# Designing a minibinder against a phage head-tail joining protein

A tryptophan sits on a strand of this target, the head-tail joining protein of a Caudoviricetes phage, offering a broad ring and an NH that can donate a hydrogen bond. Around it lie tyrosine-bearing strands, loops and a helix. The structures and binding outcomes described here were all computed, not measured.

Target sequence: MNLRAIANSVTCGINPNTQATLKQNNGFLVADDGSQVASYTEIPVTIQVQALSTKDLLHLGDMAQQGQYTTIYINGLIDAQVRSLAKGEDLVVFDDTTWKVTSVEERYSKIWTRVIVCRQ

Starting binder, a helical protein of 89 residues: SMWEEVLESSEELIERGPSKELLTLILNMLVMAAEMIEKGEMSKKERKEFKKEAKKNKKKFKKKVKKDGDPDNADLEDRILIMFDALIQ

Backbone model:
Amino acid sequence: MNLRAIANSVTCGINPNTQATLKQNNGFLVADDGSQVASYTEIPVTIQVQALSTKDLLHLGDMAQQGQYTTIYINGLIDAQVRSLAKGEDLVVFDDTTWKVTSVEERYSKIWTRVIVCRQ
Amino acid sequence: SMWEEVLESSEELIERGPSKELLTLILNMLVMAAEMIEKGEMSKKERKEFKKEAKKNKKKFKKKVKKDGDPDNADLEDRILIMFDALIQ
Repeated sequence: MNLRAIANSVTCGINPNTQATLKQNNGFLVADDGSQVASYTEIPVTIQVQALSTKDLLHLGDMAQQGQYTTIYINGLIDAQVRSLAKGEDLVVFDDTTWKVTSVEERYSKIWTRVIVCRQ
Repeated sequence: SMWEEVLESSEELIERGPSKELLTLILNMLVMAAEMIEKGEMSKKERKEFKKEAKKNKKKFKKKVKKDGDPDNADLEDRILIMFDALIQ
């Protein structure tokens, strides 16, 4: 039995692992015209997108009605990258859509970081 | 190593409880391990060690599901067991 075929079968209809780009904010650069533009470091990551939990909805409160929010799990971040996420200026890009990290919720064994993101 | 972290995280998630959210995460982590094996990213020694640790995690998972499982999640729990069995072979 092919392991890939079994994996495809057992994940049918379930939230899959998704390839994404984590854009970590490095502050701002001054453009030639004197304006400030955000600077990002792009890191390829694997994520899992899941629905907001009841706890997430309580955390968001009224904000949940004022934007499009979801929960994602980001694979493999080191402690420094997690601390960067907590500043609230990082972006995650997947499915041709940009999402802003609004809060870091939990970590599991340094392999998954659970965040709430808002569609930009 | 990455596969060790996958199994350690699975163990932690199993201990937190068999909620639908955590079960889905466990399943997809086992899929990540399957992809590593298919891509040849585990040596023969690592594969043997992985199987040994995966057997331990499967046993722990079955115990936790028996204690705290939810009938509404039975299909997802069964899929996880199928994936464990495939990885252990």

Each round mutated the parent sequence, meaning the best design up to that point.

## Round 1

Per the model, mutating threonine 24 to isoleucine probably boosted affinity for the target. This helix 2 position packed against the target's Ile14 both before and after. Replacing a hydroxyl with hydrocarbon plausibly suited that greasy neighbor. The binder's Ser9 also gained a hydrogen bond to target Ser109. Ile24 was carried forward.

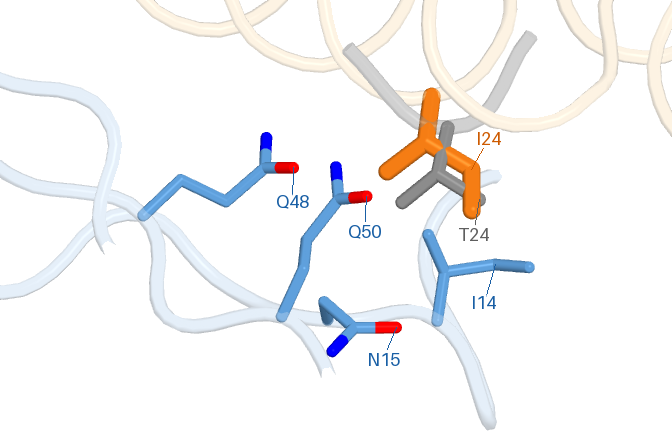
Threonine 24 to isoleucine near target Ile14, with the old side chain gray, the new one orange and target residues blue. Each close-up shows one of several predicted models, with close polar atoms joined by dashes; only those that persist from model to model count as bonds in the text.

## Round 2

All told, the variant with asparagine 28 to tyrosine and isoleucine 88 to leucine was predicted to bind more strongly. On helix 2, Asn28 had hydrogen-bonded to target Asn15 and Asn17. The larger tyrosine spread across target Thr11 and the loop from Ile14 to Asn17, bonding to the backbone of Ile14 and Asn15. Position 88, on helix 4, made no lasting contact either way, so the tyrosine was the likelier cause, though it was not tested alone. Both mutations were kept.

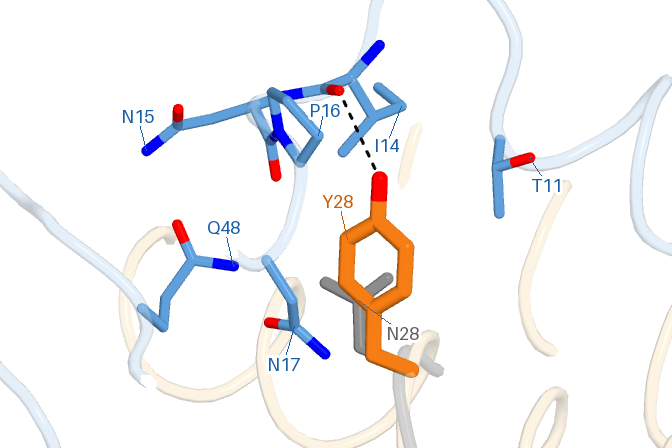
Asparagine 28 to tyrosine beside target Thr11 and the Ile14 to Asn17 loop.

## Round 3

Introduced into this binder, glutamate 21 to histidine was a predicted setback. This helix 2 residue kept its backbone hydrogen bond to target Gln50 but stopped packing against it. Losing the negative charge may also have mattered, since Glu21 had paired with target Arg114 in the starting model. The parent sequence stood.

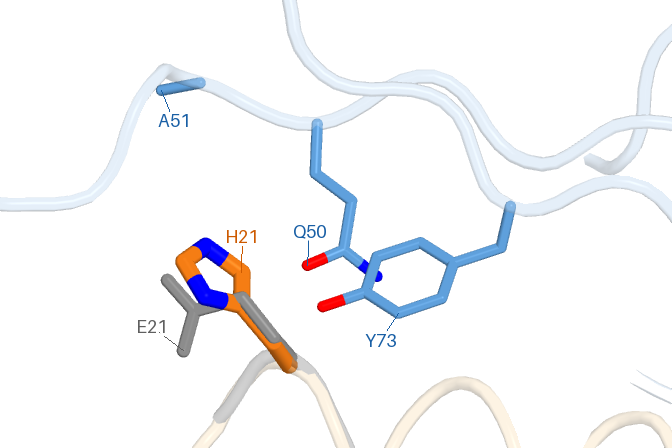
Glutamate 21 to histidine near target Gln50 and Tyr73.

## Round 4

Applied to the parent sequence, arginine 16 to lysine with glutamate 21 to histidine disfavored binding in the model. On helix 1, Lys16 kept the salt bridge to target Glu106 but lacked arginine's hydrogen bonds to the backbone of Arg107 and Tyr108. His21 still packed against target Gln50 this time. Because histidine had already fared worse alone, the lysine's share was unclear. Neither was kept.

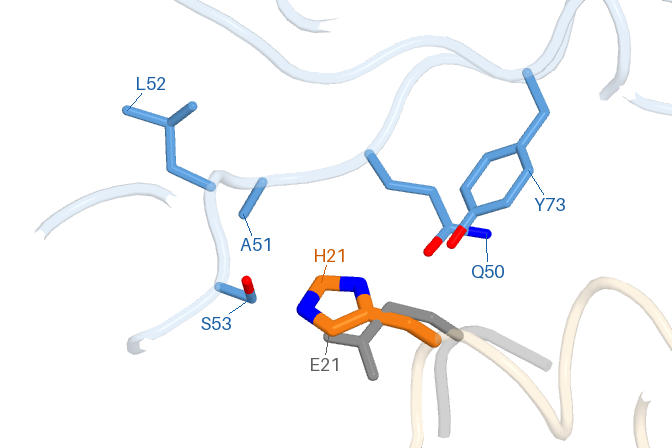
Glutamate 21 to histidine with target Gln50 to Ser53 and Tyr73.

## Round 5

Per the model, alanine 33 to leucine with isoleucine 82 to valine probably left affinity about the same. Position 33, on helix 2, had no stable target contact in either form. On helix 4, the smaller Val82 still reached target Val10, apparently preserving the hydrophobic contact. The parent sequence was retained.

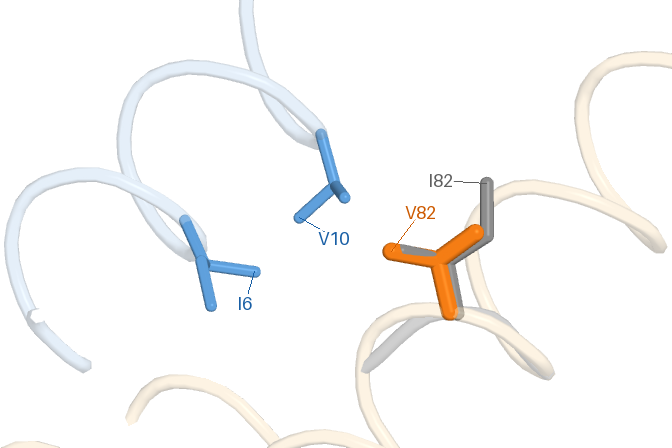
Isoleucine 82 to valine beside target Ile6 and Val10.

## Round 6

The variant with leucine 13 to asparagine and glutamate 21 to alanine was predicted to bind far more weakly. Leu13, on helix 1, had rested against target Tyr108, and Glu21 against Gln50. The model could not place the variant reliably, leaving no new contacts to read. A polar amide may have been a poor partner for the tyrosine ring, but either mutation could have been responsible. Both were dropped.

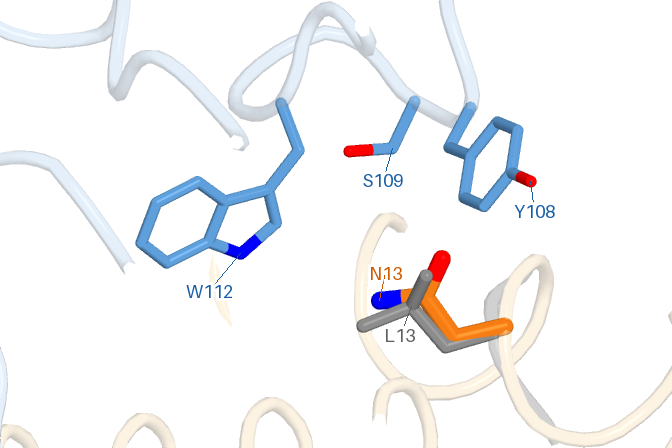
Leucine 13 to asparagine, overlaid on the parent's pose, near target Tyr108 and Trp112.

## Round 7

Introducing alanine 34 to aspartate and isoleucine 37 to glutamine was a major predicted setback. On helix 2, Ile37 had packed against target Leu3, while Ala34 only grazed it. No dependable binding arrangement emerged, perhaps because charged and polar groups now faced a leucine. The pair was discarded.

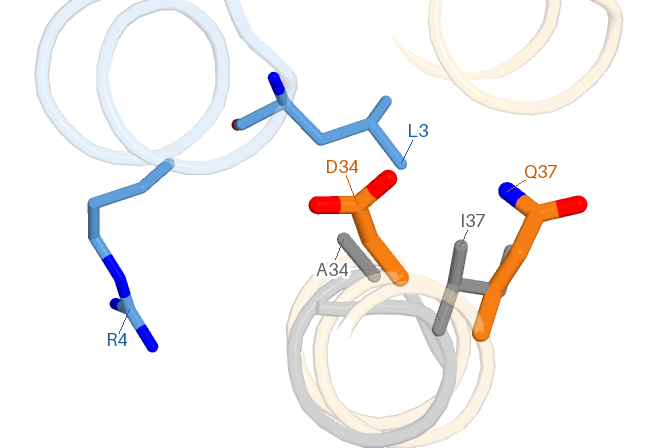
Alanine 34 to aspartate and isoleucine 37 to glutamine, overlaid on the parent's pose, near target Leu3 and Arg4.

## Round 8

Leucine 13 to valine with glutamate 38 to aspartate strongly disfavored predicted binding. The shorter Val13 only brushed target Tyr108. On helix 2, Asp38 formed a salt bridge with target Arg4 but gave up glutamate's packing and backbone hydrogen bond at Leu3. The new charge pair apparently could not make up for the lost reach. Neither mutation was kept.

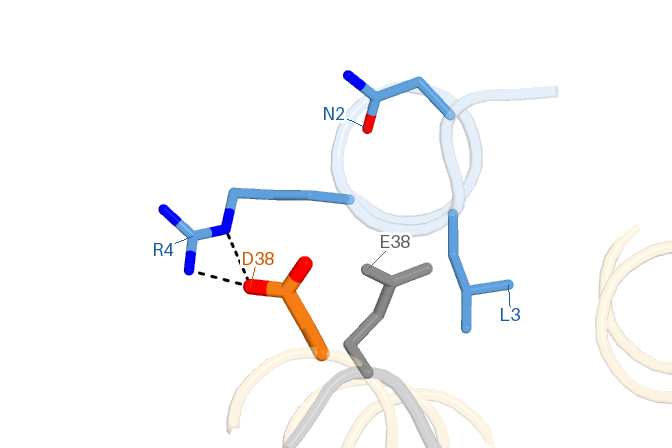
Glutamate 38 to aspartate beside target Asn2, Leu3 and Arg4.

## Round 9

According to the model, methionine 29 to serine probably raised affinity. Met29, on helix 2, had packed against target Ile111 and Trp112, whereas serine hydrogen-bonded to Trp112. A tryptophan can invite polar partners as well as greasy ones, and here a small hydroxyl seemed the better match. Ser29 joined the parent sequence.

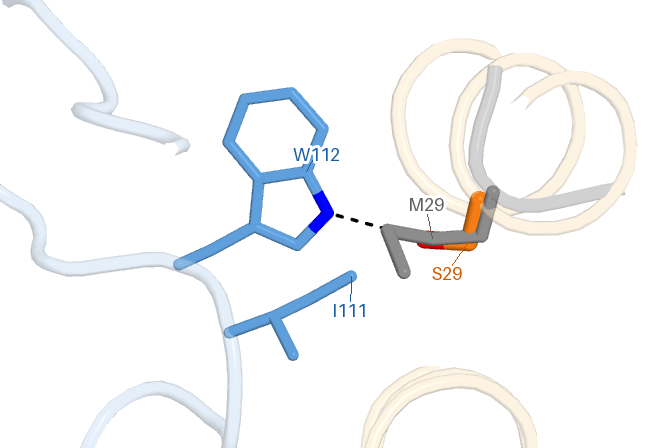
Methionine 29 to serine beside target Ile111 and Trp112.

## Round 10

Overall, the variant with leucine 25 to phenylalanine and isoleucine 37 to methionine was expected to bind far more weakly. Leu25, on helix 2, had nestled among target Gln48, Tyr73, Tyr108 and Trp112, and Ile37 had touched Leu3. The variant's placement was uncertain. A rigid ring may have overfilled the leucine's niche, although the methionine could not be cleared of blame. Both were dropped.

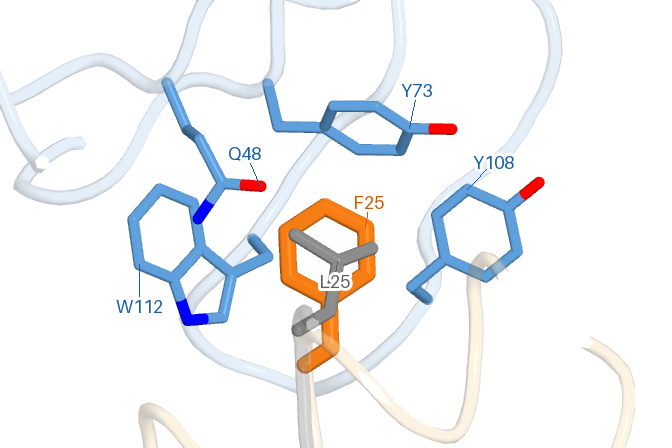
Leucine 25 to phenylalanine among target Gln48, Tyr73, Tyr108 and Trp112.

## Round 11

In this binder, tyrosine 28 to arginine with alanine 34 to arginine was a large predicted setback. Tyr28 had covered the target's Ile14 loop, and Ala34 had sat against Leu3. The model found no convincing complex. Long, charged side chains plausibly suited neither spot, and the parent sequence stood.

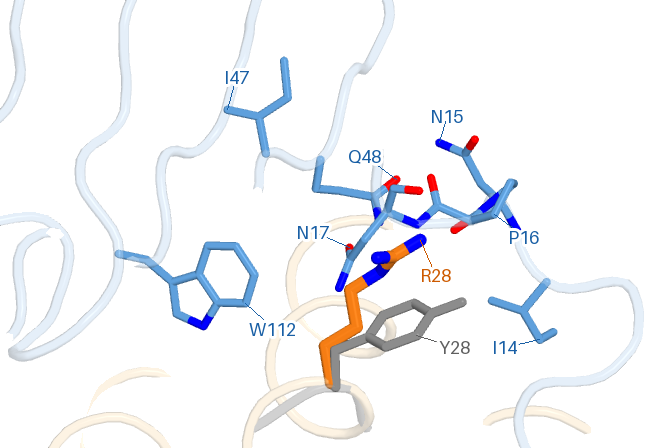
Tyrosine 28 to arginine, overlaid on the parent's pose, near the target's Ile14 to Asn17 loop.

## Round 12

Applied to the parent sequence, isoleucine 82 to leucine was roughly neutral for predicted binding. Isoleucine had packed against target Val10, while leucine only skimmed Ile6 and Val10. Together with round 5, this suggested that the position tolerated different aliphatic shapes. Ile82 stayed.

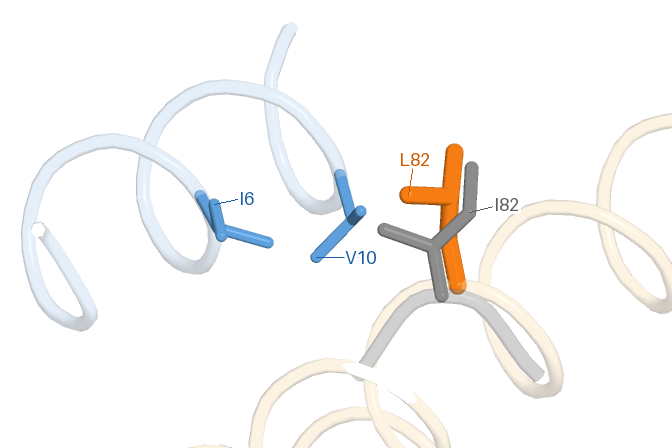
Isoleucine 82 to leucine near target Ile6 and Val10.

## Round 13

Per the model, tyrosine 28 to asparagine with serine 29 to methionine probably lowered affinity sharply. These mutations restored the starting residues. Asn28 kept the hydrogen bond to target Asn15 but no longer covered Thr11 or Ile14, and Met29 traded the Trp112 hydrogen bond for packing. The result agreed with rounds 2 and 9, and Tyr28 and Ser29 remained.

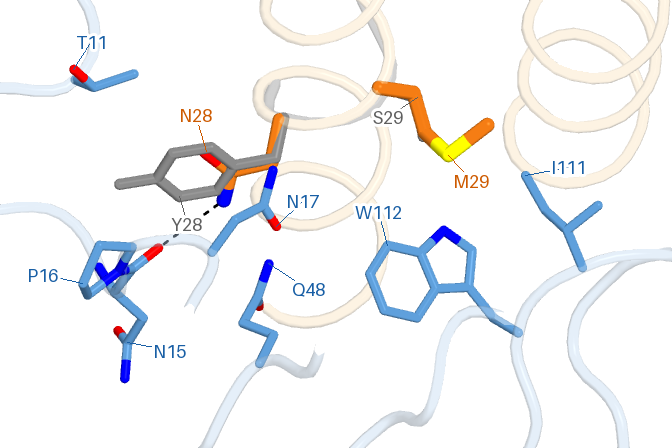
Tyrosine 28 to asparagine and serine 29 to methionine near target Thr11, Asn15, Ile111 and Trp112.

## Round 14

All told, the variant with leucine 22 to proline and arginine 79 to lysine was predicted to bind more strongly. Pro22, early in helix 2, lost leucine's contact with target Tyr108. On helix 4, Lys79 kept the packing on target Val10 and the hydrogen bond to the Cys12 backbone, but lost arginine's Val10 bond and Ile14 contact.

Those losses did not explain the gain. The binder's Glu5 newly engaged target Ser109, Lys110 and Ile111, so helix 1 may have settled differently. Both mutations were carried forward.

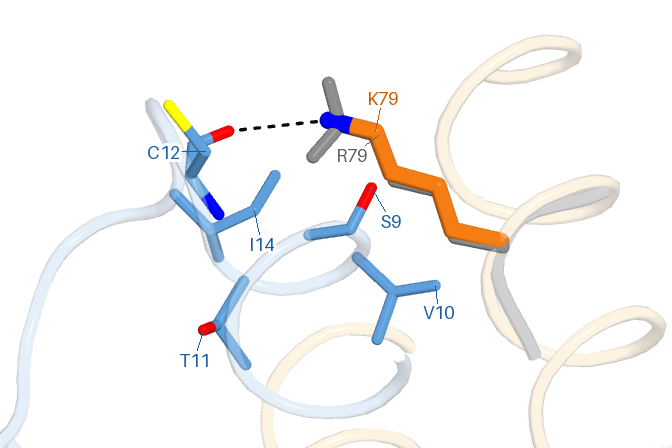
Arginine 79 to lysine beside target Val10, Cys12 and Ile14.

## Round 15

Introduced into this binder, isoleucine 24 to histidine was a severe predicted setback. Isoleucine had packed against target Ile14, whereas histidine made only glancing contact with Ile14, Asn15, Gln48 and Gln50. As in round 1, the more hydrophobic residue seemed the better fit. Ile24 stayed.

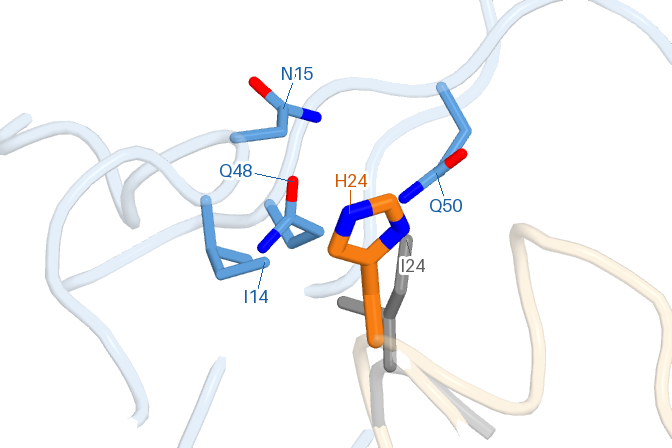
Isoleucine 24 to histidine among target Ile14, Asn15, Gln48 and Gln50.

## Round 16

Glutamate 5 to isoleucine with arginine 16 to lysine disfavored binding in the model. On helix 1, Ile5 packed against target Ile78, Lys110 and Ile111 but lost glutamate's hydrogen bonds to Ser109 and Lys110. Lys16 stayed on target Tyr108 while losing the Glu106 salt bridge and Tyr73 hydrogen bond. Either loss of polar contacts could have mattered, and neither mutation was kept.

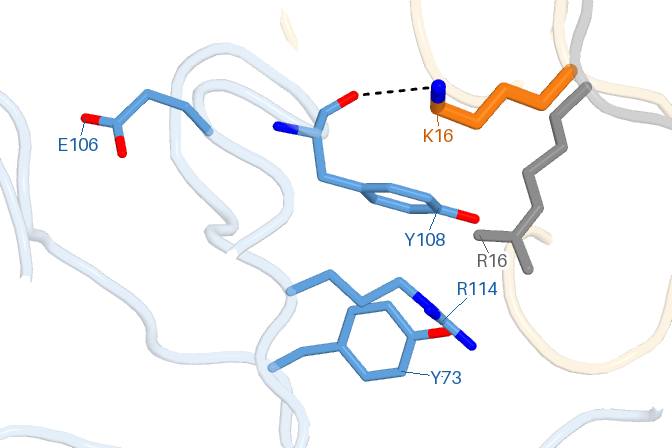
Arginine 16 to lysine among target Tyr73, Glu106, Tyr108 and Arg114.

## Round 17

By the model's account, glutamate 8 to tryptophan with methionine 83 to lysine probably cut affinity greatly. Glu8, on helix 1, had touched target Ser109, and Met83, on helix 4, had lain against Ile6 and Ala7. No trustworthy complex resulted. A charge on that nonpolar patch was a plausible cause, though the bulky tryptophan may have contributed. Both were dropped.

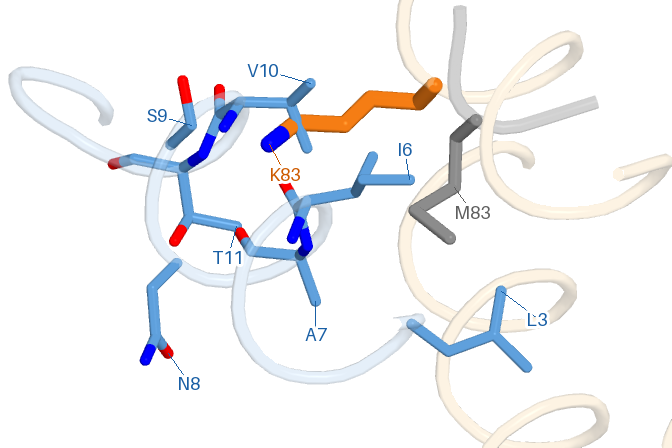
Methionine 83 to lysine, overlaid on the parent's pose, near target Ile6, Ala7 and Val10.

## The final design

The best design came from round 14 and carried Pro22, Ile24, Tyr28, Ser29, Lys79 and Leu88. It was predicted to bind far better than the start, with a confidently modelled interface.

Final sequence: SMWEEVLESSEELIERGPSKEPLILILYSLVMAAEMIEKGEMSKKERKEFKKEAKKNKKKFKKKVKKDGDPDNADLEDKILIMFDALLQ

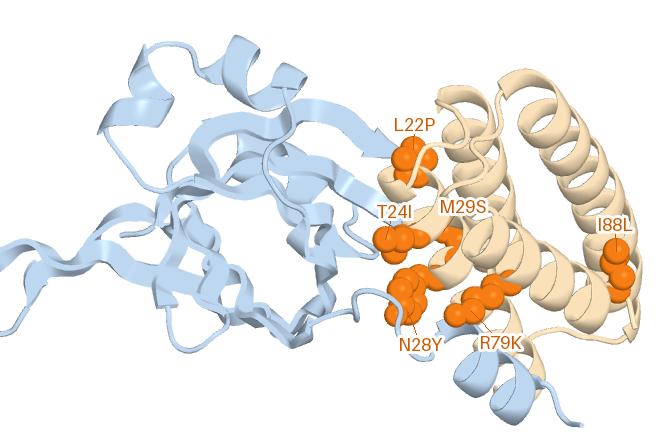
The final complex, with the target pale blue, the binder pale orange and side chains that differ from the start as orange spheres.

## What this target wants

The predictions favored a binder centered on helix 2: an aliphatic residue at 24 against target Ile14, a tyrosine at 28 across the adjoining loop, and a small hydroxyl at 29 for Trp112. Leu25, among the target's aromatic rings, and Glu21, near Gln50 and Arg114, were best left in place.

On one flank, the models favored the binder's Leu13 against target Tyr108, with Arg16 and Glu5 supplying polar contacts. On the other, they favored nonpolar residues at 34, 37 and 83 along the target's helix, with Glu38 reaching Leu3. Position 82 accepted isoleucine, valine or leucine.

The changes to avoid were histidine at 21 or 24 and, more tentatively because they came paired with other mutations, charged or polar groups on the nonpolar patches, extra bulk at 25, and shorter side chains at 13 or 38.